Q: How does this starting antibody Fv sit on its target, a DUF6894 domain-containing protein from Nitrobacteraceae?

Target: MQKFFFDMKDGVPHRDKVGIEFKTQSEAIDYCKEIVRHFRDESLRDDQDLEISVVNALGREVHRQFVHRQNDDGD

Starting design: VH: QVQLVQSGAEVKKPGASVKVSCKAFGYTSTDYVIHWVRQAPGQGLEWVGWIDPKFGPKNYAQKFQGRVTMTRDTSISTAYMELSRLRSDDTAVYYCARSPPIMHSLKIWGQGTMVTVSS VL: DIQMTQSPSSVSASVGDRVTIACRASESFYNGLNWYQQRPGKAPQLLIYAASNLESGVPSRFSGSGSGTDFTLTINSLQPEDFATYYCQQGLGNSVTFGGGTKLEIK

Here is the predicted structure of the unmutated complex.
Amino acid sequence: MQKFFFDMKDGVPHRDKVGIEFKTQSEAIDYCKEIVRHFRDESLRDDQDLEISVVNALGREVHRQFVHRQNDDGD
Amino acid sequence: QVQLVQSGAEVKKPGASVKVSCKAFGYTSTDYVIHWVRQAPGQGLEWVGWIDPKFGPKNYAQKFQGRVTMTRDTSISTAYMELSRLRSDDTAVYYCARSPPIMHSLKIWGQGTMVTVSS
Amino acid sequence: DIQMTQSPSSVSASVGDRVTIACRASESFYNGLNWYQQRPGKAPQLLIYAASNLESGVPSRFSGSGSGTDFTLTINSLQPEDFATYYCQQGLGNSVTFGGGTKLEIK
């Protein structure tokens, strides 16, 4: 089990202080996608700059995603 | 119709355990987090914890750590809360409710389960 | 954990009044504040999510505002069915906290 943190940013960063355990990094990234899907489907926090960052236990960002717009960095 | 249906009222003695069920209808139960919230007679709402039925993670309020266990059976779309070593101040209505992950807005609530702990 | 302080604990008002209920967080959080109405003997009902968004079917006389640590619920032109207890709730992240509640009573 590995712990991942789901930080949010809307111009001001909001760190996840607790984290969530997953068997794999791929599962944590899939959970981020599920969170984004709920925000979009339910019109939660429609701020165009809202972004979620998935961070591992070493403090390394392993995924980043805009909630209400597509990532445009091509990465 | 989206709804959550809870098991019936329970009367328990101090020191016993109680297990309350919450069955989901009208939606894919693995898409939402299930919370447990209790309310003692004449008191406010108190969050007990949540379980994510799809991924399995859960979080309990610090007050209930070591006494509460939340589980699920996805084959019957049912979440469970078990509270052990019951005391009289655990007497309350226990609600289940669903939310999206992370942004916990509790839109759909069960009808509540009265748990009475008395000697 | 974030503590939510709700005030007043009770308020008496008349039909037609404007009522404001306050909720303060012990630390700033990501605008995941929700408001609930609870009538006696009933489960709570979501009124407002993410500080200011009306839940479907909630009358427009209800509004929410605020950010950071300070949030308000406002009921304009109070109706007889609005006499209930109101709760704020922080729900961002991995934990949830309710305010102590505000009982709205008829004067």

A: All structures and outcomes here come from computational predictions assessed at the interface, not from measurements. Numbering is sequential along each chain.

The heavy chain covers a target helix. Its Asp31 forms a salt bridge with target Arg37, while its Tyr32 and Asp52 hydrogen-bond to target Glu42 and Tyr31, respectively. CDR-H3 lies across target Ile35, His38, Phe39 and Leu44. Light-chain Tyr30 and Leu92 meet target Met8, and light-chain Asn94 hydrogen-bonds to target Asp16.

Q: Is the light-chain Tyr49→Asn variant worse at binding than the starting design?

A: No, it is predicted to be equivalent. The framework tyrosine rests against target Leu44, whereas asparagine makes no lasting contact, so that interaction seems dispensable. The start remains the current lead.

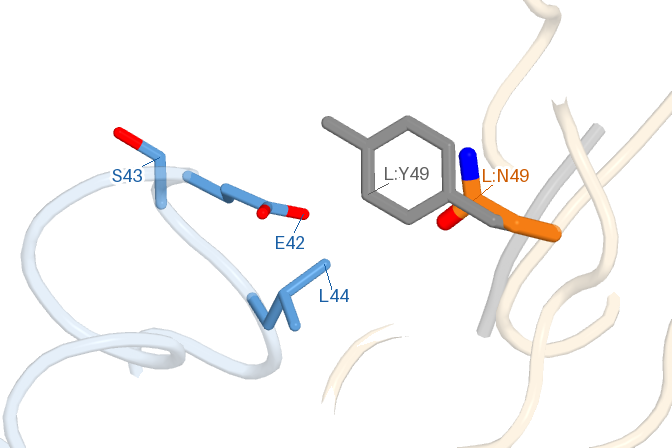
Light-chain Tyr49→Asn, with the old side chain gray, the new one orange, and target Glu42, Ser43 and Leu44 blue. Only one of the repeated predictions is pictured each time, with dashes for its possible hydrogen bonds; the text follows the consensus of the predictions, so the two can differ.

Q: What's the binding verdict on light-chain Asn31→Glu?

A: Indifferent: no real change is predicted. This CDR-L1 asparagine lies against target Arg45. Glutamate could in principle pair with the arginine, but only grazes it, and is not kept.

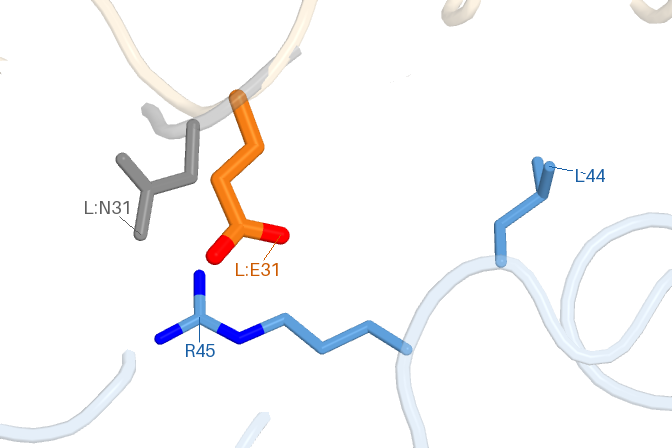
Light-chain Asn31→Glu beside target Leu44 and Arg45.

Q: Is light-chain Phe29→Pro an improvement over the current lead?

A: No, it's a predicted setback. The phenylalanine only brushes target His14, yet the variant cannot be placed reliably on the target. Proline may distort CDR-L1, though the contacts don't establish a cause.

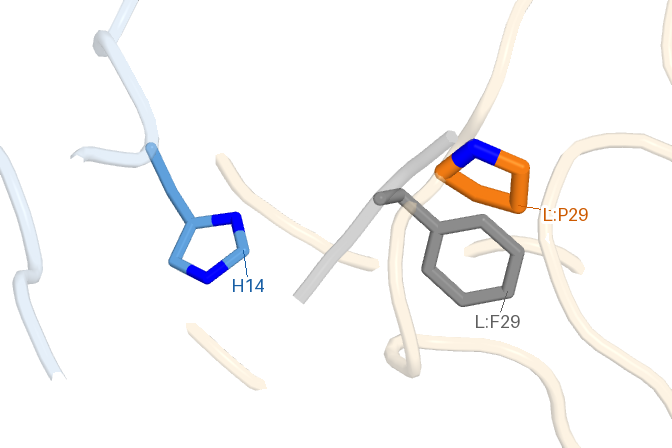
Light-chain Phe29→Pro near target His14.

Q: Could heavy-chain Phe55→Asn/Pro100→Val cost the binder some of its grip?

A: Yes, the modelled grip loosens. In the lead, Phe55 of CDR-H2 meets target Phe22 and Tyr31, and Pro100 of CDR-H3 meets target His38 and Leu44. The variant has no dependable binding arrangement. Lost aromatic packing or altered loop shape could be responsible, but this step cannot separate them.

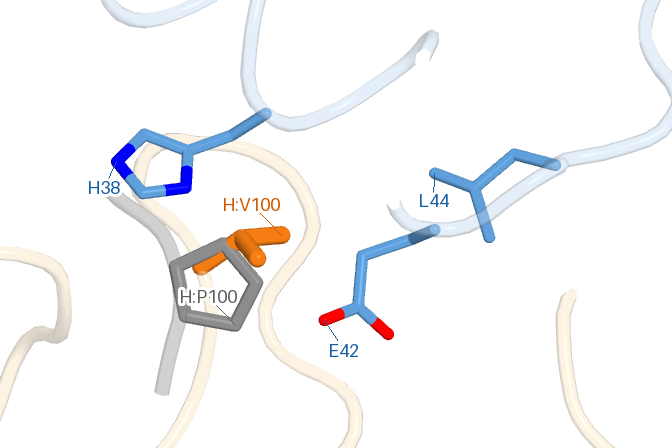
Heavy-chain Pro100→Val with target His38, Glu42 and Leu44.

Q: Does heavy-chain Asp52→Lys bind worse than the current lead?

A: Yes, it is predicted to be worse. The CDR-H2 aspartate touches and hydrogen-bonds to target Tyr31, while with lysine the binder's placement is uncertain. A long, positive side chain probably cannot replace a short hydrogen-bond acceptor here. The start still leads.

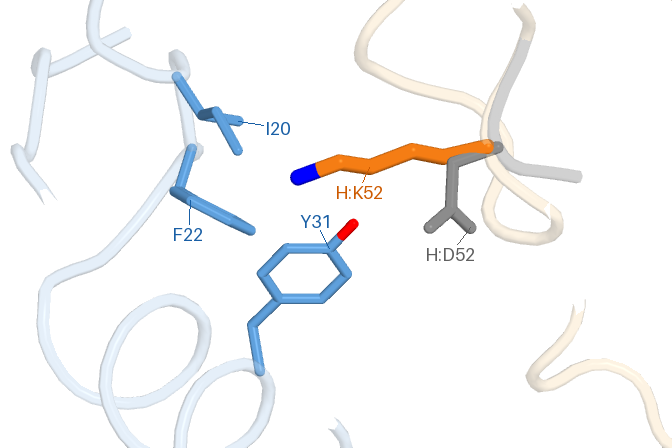
Heavy-chain Asp52→Lys, overlaid on the earlier design's pose, with target Ile20, Phe22 and Tyr31.

Q: What's the verdict on heavy-chain Ile102→Met?

A: Favorable: much stronger predicted binding. In CDR-H3, isoleucine contacts only target Ile35, while methionine also reaches Phe6, Met8 and Phe39. Its longer, flexible side chain appears to fill a hydrophobic patch between the target's strand and helix. Heavy-chain Phe55 and Pro57 gain packing too. This variant becomes the current lead.

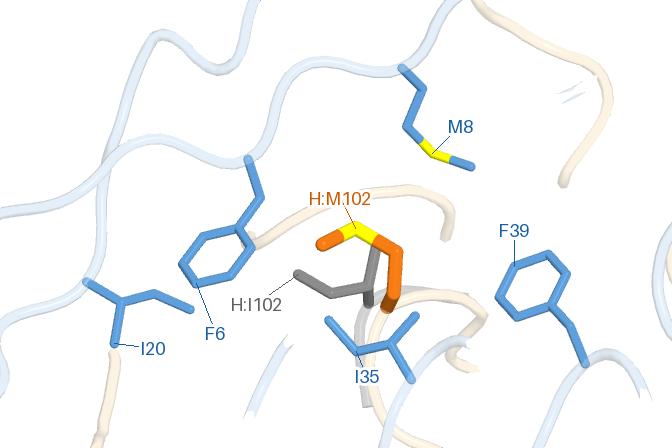
Heavy-chain Ile102→Met among target Phe6, Met8, Ile20, Ile35 and Phe39.

Q: Is heavy-chain Lys54→His/light-chain Asn94→Tyr an improvement on that lead?

A: No, it's a large step backward in the predictions. Lys54 in CDR-H2 forms a salt bridge with target Glu34, whereas histidine holds no stable contact. In CDR-L3, tyrosine lies against target Val18 and Ile20 but gives up asparagine's hydrogen bond to Asp16. Either polar loss could matter.

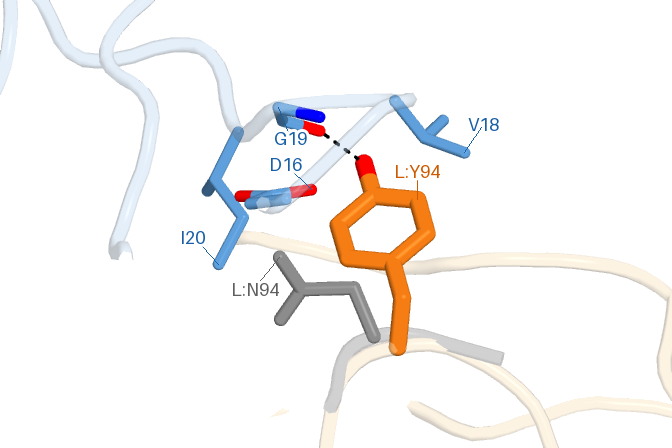
Light-chain Asn94→Tyr with target Asp16, Val18, Gly19 and Ile20.

Q: Could heavy-chain Tyr32→Leu/light-chain Asn94→Tyr cost some grip?

A: Yes, the computed grip loosens. In CDR-H1, Tyr32 lies against target His38 and hydrogen-bonds to Glu42, while leucine merely skims His38. Light-chain Tyr94 touches target Asp16 but again lacks the hydrogen bond. That recurrence casts suspicion on Tyr94 without isolating it.

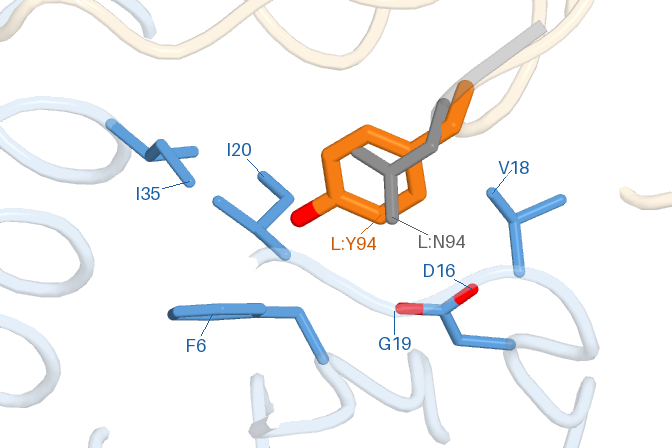
Light-chain Asn94→Tyr amid target Phe6, Asp16, Val18, Gly19, Ile20 and Ile35.

Q: Is the light-chain Ala50→Ser variant worse at binding?

A: No, it is expected to be equivalent. Both small CDR-L2 side chains scarcely reach target Arg45, and the added hydroxyl finds no partner on the target. The lead is unchanged.

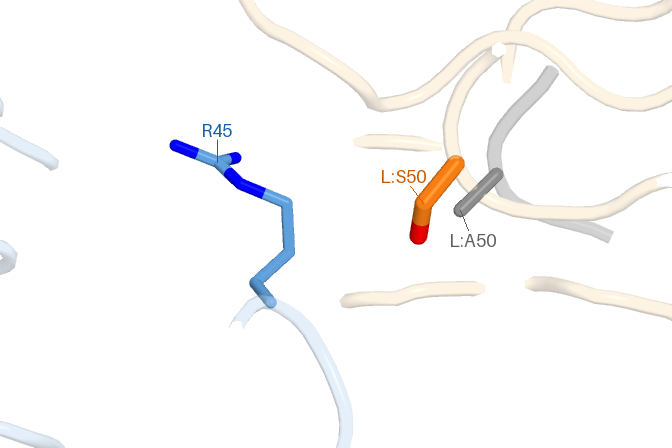
Light-chain Ala50→Ser near target Arg45.

Q: What's the binding verdict on heavy-chain Tyr32→Thr?

A: Indifferent: no real predicted change. Threonine gives up the tyrosine's contacts with target His38 and Glu42, and heavy-chain Asp31, Phe55 and Pro101 also lose contacts along the helix. The contacts don't explain this tolerance, but it suggests Tyr32 is not essential. The substitution is not carried forward.

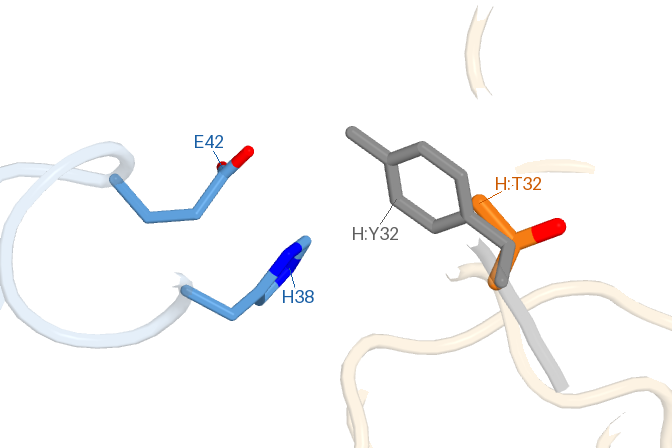
Heavy-chain Tyr32→Thr beside target His38 and Glu42.

Q: Is light-chain Tyr30→Leu/Asn94→Ser an improvement over the current lead?

A: Yes, a predicted improvement. In CDR-L1, leucine gives up tyrosine's hydrogen bond to target Asp10, but nestles against Met8 and His14 and makes a backbone hydrogen bond with Arg45. Serine preserves the bond to target Asp16 and shifts its packing from Ile20 to Val18. Heavy-chain Asn59 also gains a hydrogen bond to the backbone of target Gly19. The smaller side chains may seat better, though neither can be credited alone. Both join Met102 in the current lead.

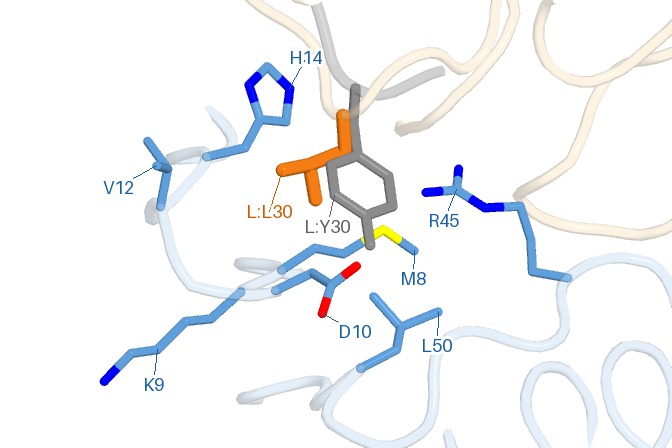
Light-chain Tyr30→Leu with target residues including Met8, Asp10, His14 and Arg45.

Q: Could heavy-chain Tyr32→Leu/light-chain Leu30→Gly cost the binder some grip?

A: Yes, the predicted grip loosens sharply. Heavy-chain Leu32 again loses target Glu42 and hardly reaches His38, and other helix contacts fall away. Glycine loses the hold of light-chain Leu30 on target Met8, His14 and Arg45. Since threonine is tolerated at heavy-chain position 32 despite similar losses, glycine seems the likelier cause, though it is not tested alone.

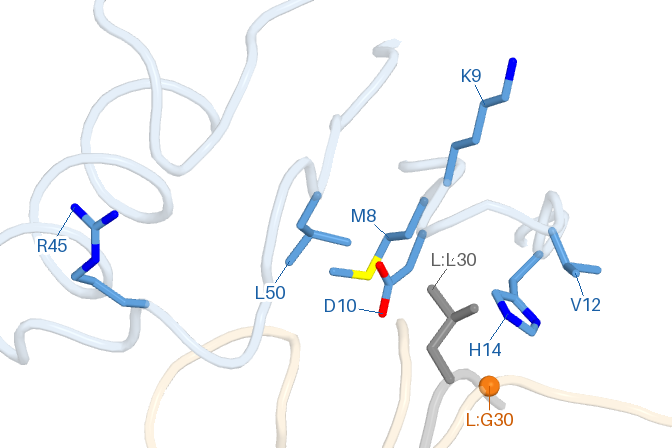
Light-chain Leu30→Gly with target residues including Met8, His14 and Arg45.

Q: Is heavy-chain Asp52→Val worse at binding than the current lead?

A: Yes, it is modelled as worse. Valine still touches target Tyr31 but cannot hydrogen-bond to it. Heavy-chain Pro57 also loses that tyrosine, and heavy-chain Asn59 loses its bond to target Gly19. Together with the lysine result, this suggests the position needs a short hydrogen-bond acceptor.

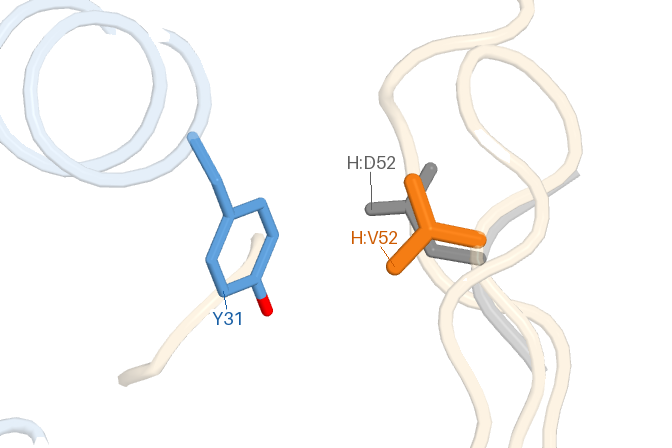
Heavy-chain Asp52→Val beside target Tyr31.

Q: What's the verdict on light-chain Ala50→Trp/Ser95→Phe?

A: Unfavorable: weaker predicted binding. The original residues hardly reach the target. Tryptophan meets target Phe39 and Leu44 and hydrogen-bonds to Asp47, while phenylalanine meets Val18. However, heavy-chain Tyr32 loses target Glu42, and heavy-chain Pro100 loses Leu44. The added bulk may unsettle the existing fit, but neither substitution can be singled out.

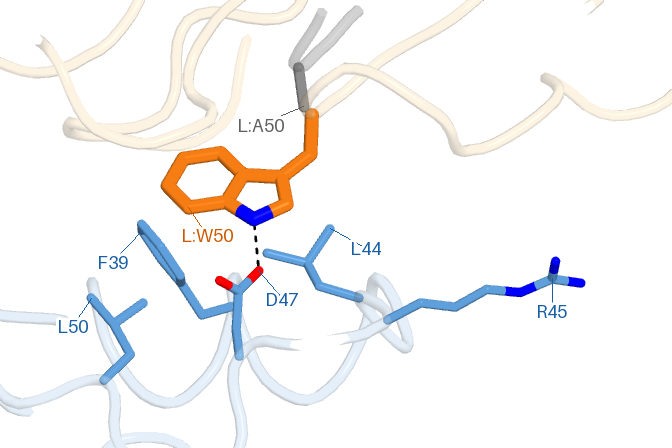
Light-chain Ala50→Trp with target Phe39, Leu44, Arg45, Asp47 and Leu50.

Q: Is light-chain Leu30→Asp an improvement?

A: No, it's a predicted step backward. Aspartate keeps contact with target His14 and forms a salt bridge with Arg45, but loses Met8 and sits near the negative Asp47. Lost hydrophobic contact and charge repulsion plausibly outweigh the new pairing, so leucine stays.

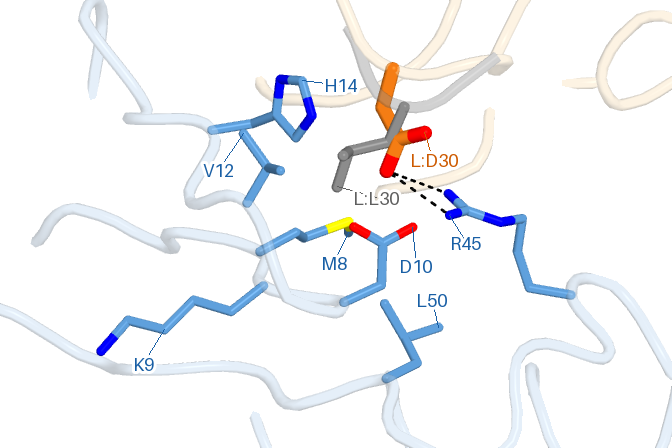
Light-chain Leu30→Asp with target residues including Met8, Asp10, His14 and Arg45.

Q: Could heavy-chain Pro57→Trp/light-chain Leu92→Ile cost some grip?

A: Yes, the modelled grip loosens greatly. In CDR-H2, proline fits against target Ile20, Phe22 and Tyr31. Tryptophan trades Ile20 for Glu27, and heavy-chain Asp52 loses its hold on target Tyr31. In CDR-L3, isoleucine retains target Met8 and adds Phe39. Crowding by tryptophan is a reasonable guess, but the paired substitutions leave it unproven.

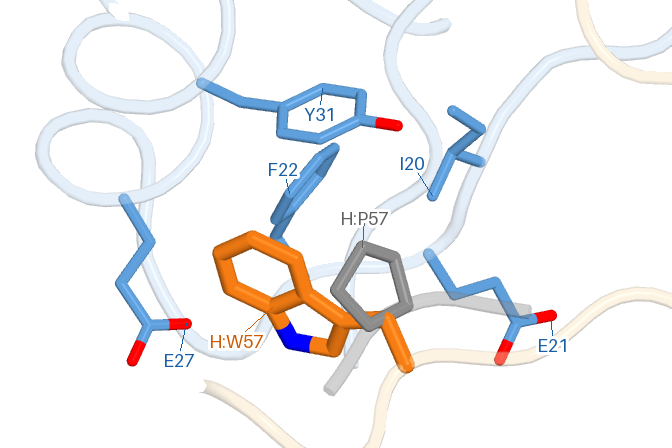
Heavy-chain Pro57→Trp with target Ile20, Glu21, Phe22, Glu27 and Tyr31.

Q: Is light-chain Ser95→Val worse at binding than the current lead?

A: No, it is predicted to be better. Serine in CDR-L3 only grazes target Val18, whereas valine settles against it with no contacts changing elsewhere. A compact hydrophobic side chain seems to suit that nonpolar neighbor. This variant becomes the current lead.

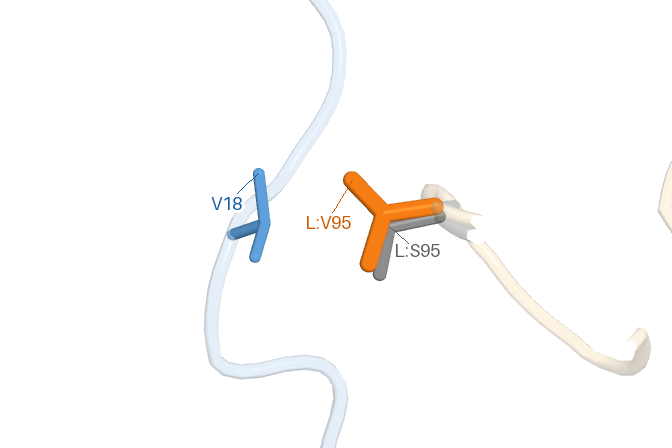
Light-chain Ser95→Val beside target Val18.

Q: Which design ranks best overall?

A: The one carrying heavy-chain Ile102→Met and light-chain Tyr30→Leu/Asn94→Ser/Ser95→Val. It is predicted to bind far better than the start, and its interface is modelled with confidence.

Final design: VH: QVQLVQSGAEVKKPGASVKVSCKAFGYTSTDYVIHWVRQAPGQGLEWVGWIDPKFGPKNYAQKFQGRVTMTRDTSISTAYMELSRLRSDDTAVYYCARSPPMMHSLKIWGQGTMVTVSS VL: DIQMTQSPSSVSASVGDRVTIACRASESFLNGLNWYQQRPGKAPQLLIYAASNLESGVPSRFSGSGSGTDFTLTINSLQPEDFATYYCQQGLGSVVTFGGGTKLEIK

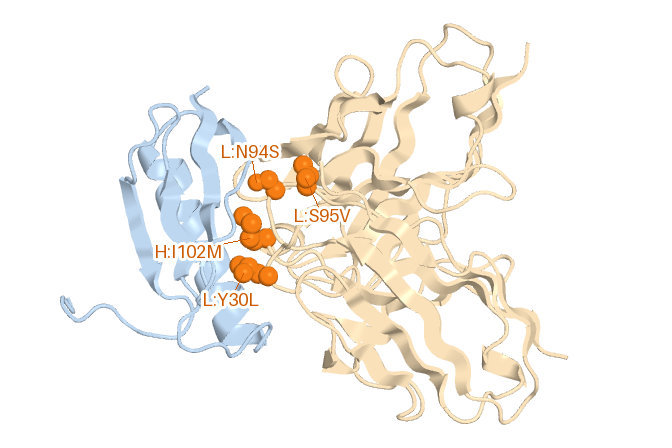
The final complex, with the target pale blue, the binder pale orange, and side chains that differ from the start as orange spheres.

Q: What does this target want from a binder?

A: The predictions favor well-fitted hydrophobic side chains. The clearest case is a long, flexible methionine at heavy-chain 102, reaching target Phe6, Met8 and Ile35, while its CDR-H3 neighbors cover the helix and Leu44. They also favor leucine at light-chain 30 against target Met8 and His14, and valine at light-chain 95 against target Val18.

Among polar contacts, they favor heavy-chain Asp52 bonding to target Tyr31. Paired substitutions suggest, less firmly, keeping heavy-chain Lys54 opposite target Glu34 and a small hydrogen-bond donor at light-chain 94 for target Asp16.

They disfavor proline at light-chain 29, aspartate at light-chain 30, and lysine or valine at heavy-chain 52. Glycine at light-chain 30, large aromatics at heavy-chain 57 or light-chain 50, 94 and 95, and replacing heavy-chain Phe55 and Pro100 also look risky, though these appear only in combinations. An added contact seems to help most when the surrounding fit is preserved.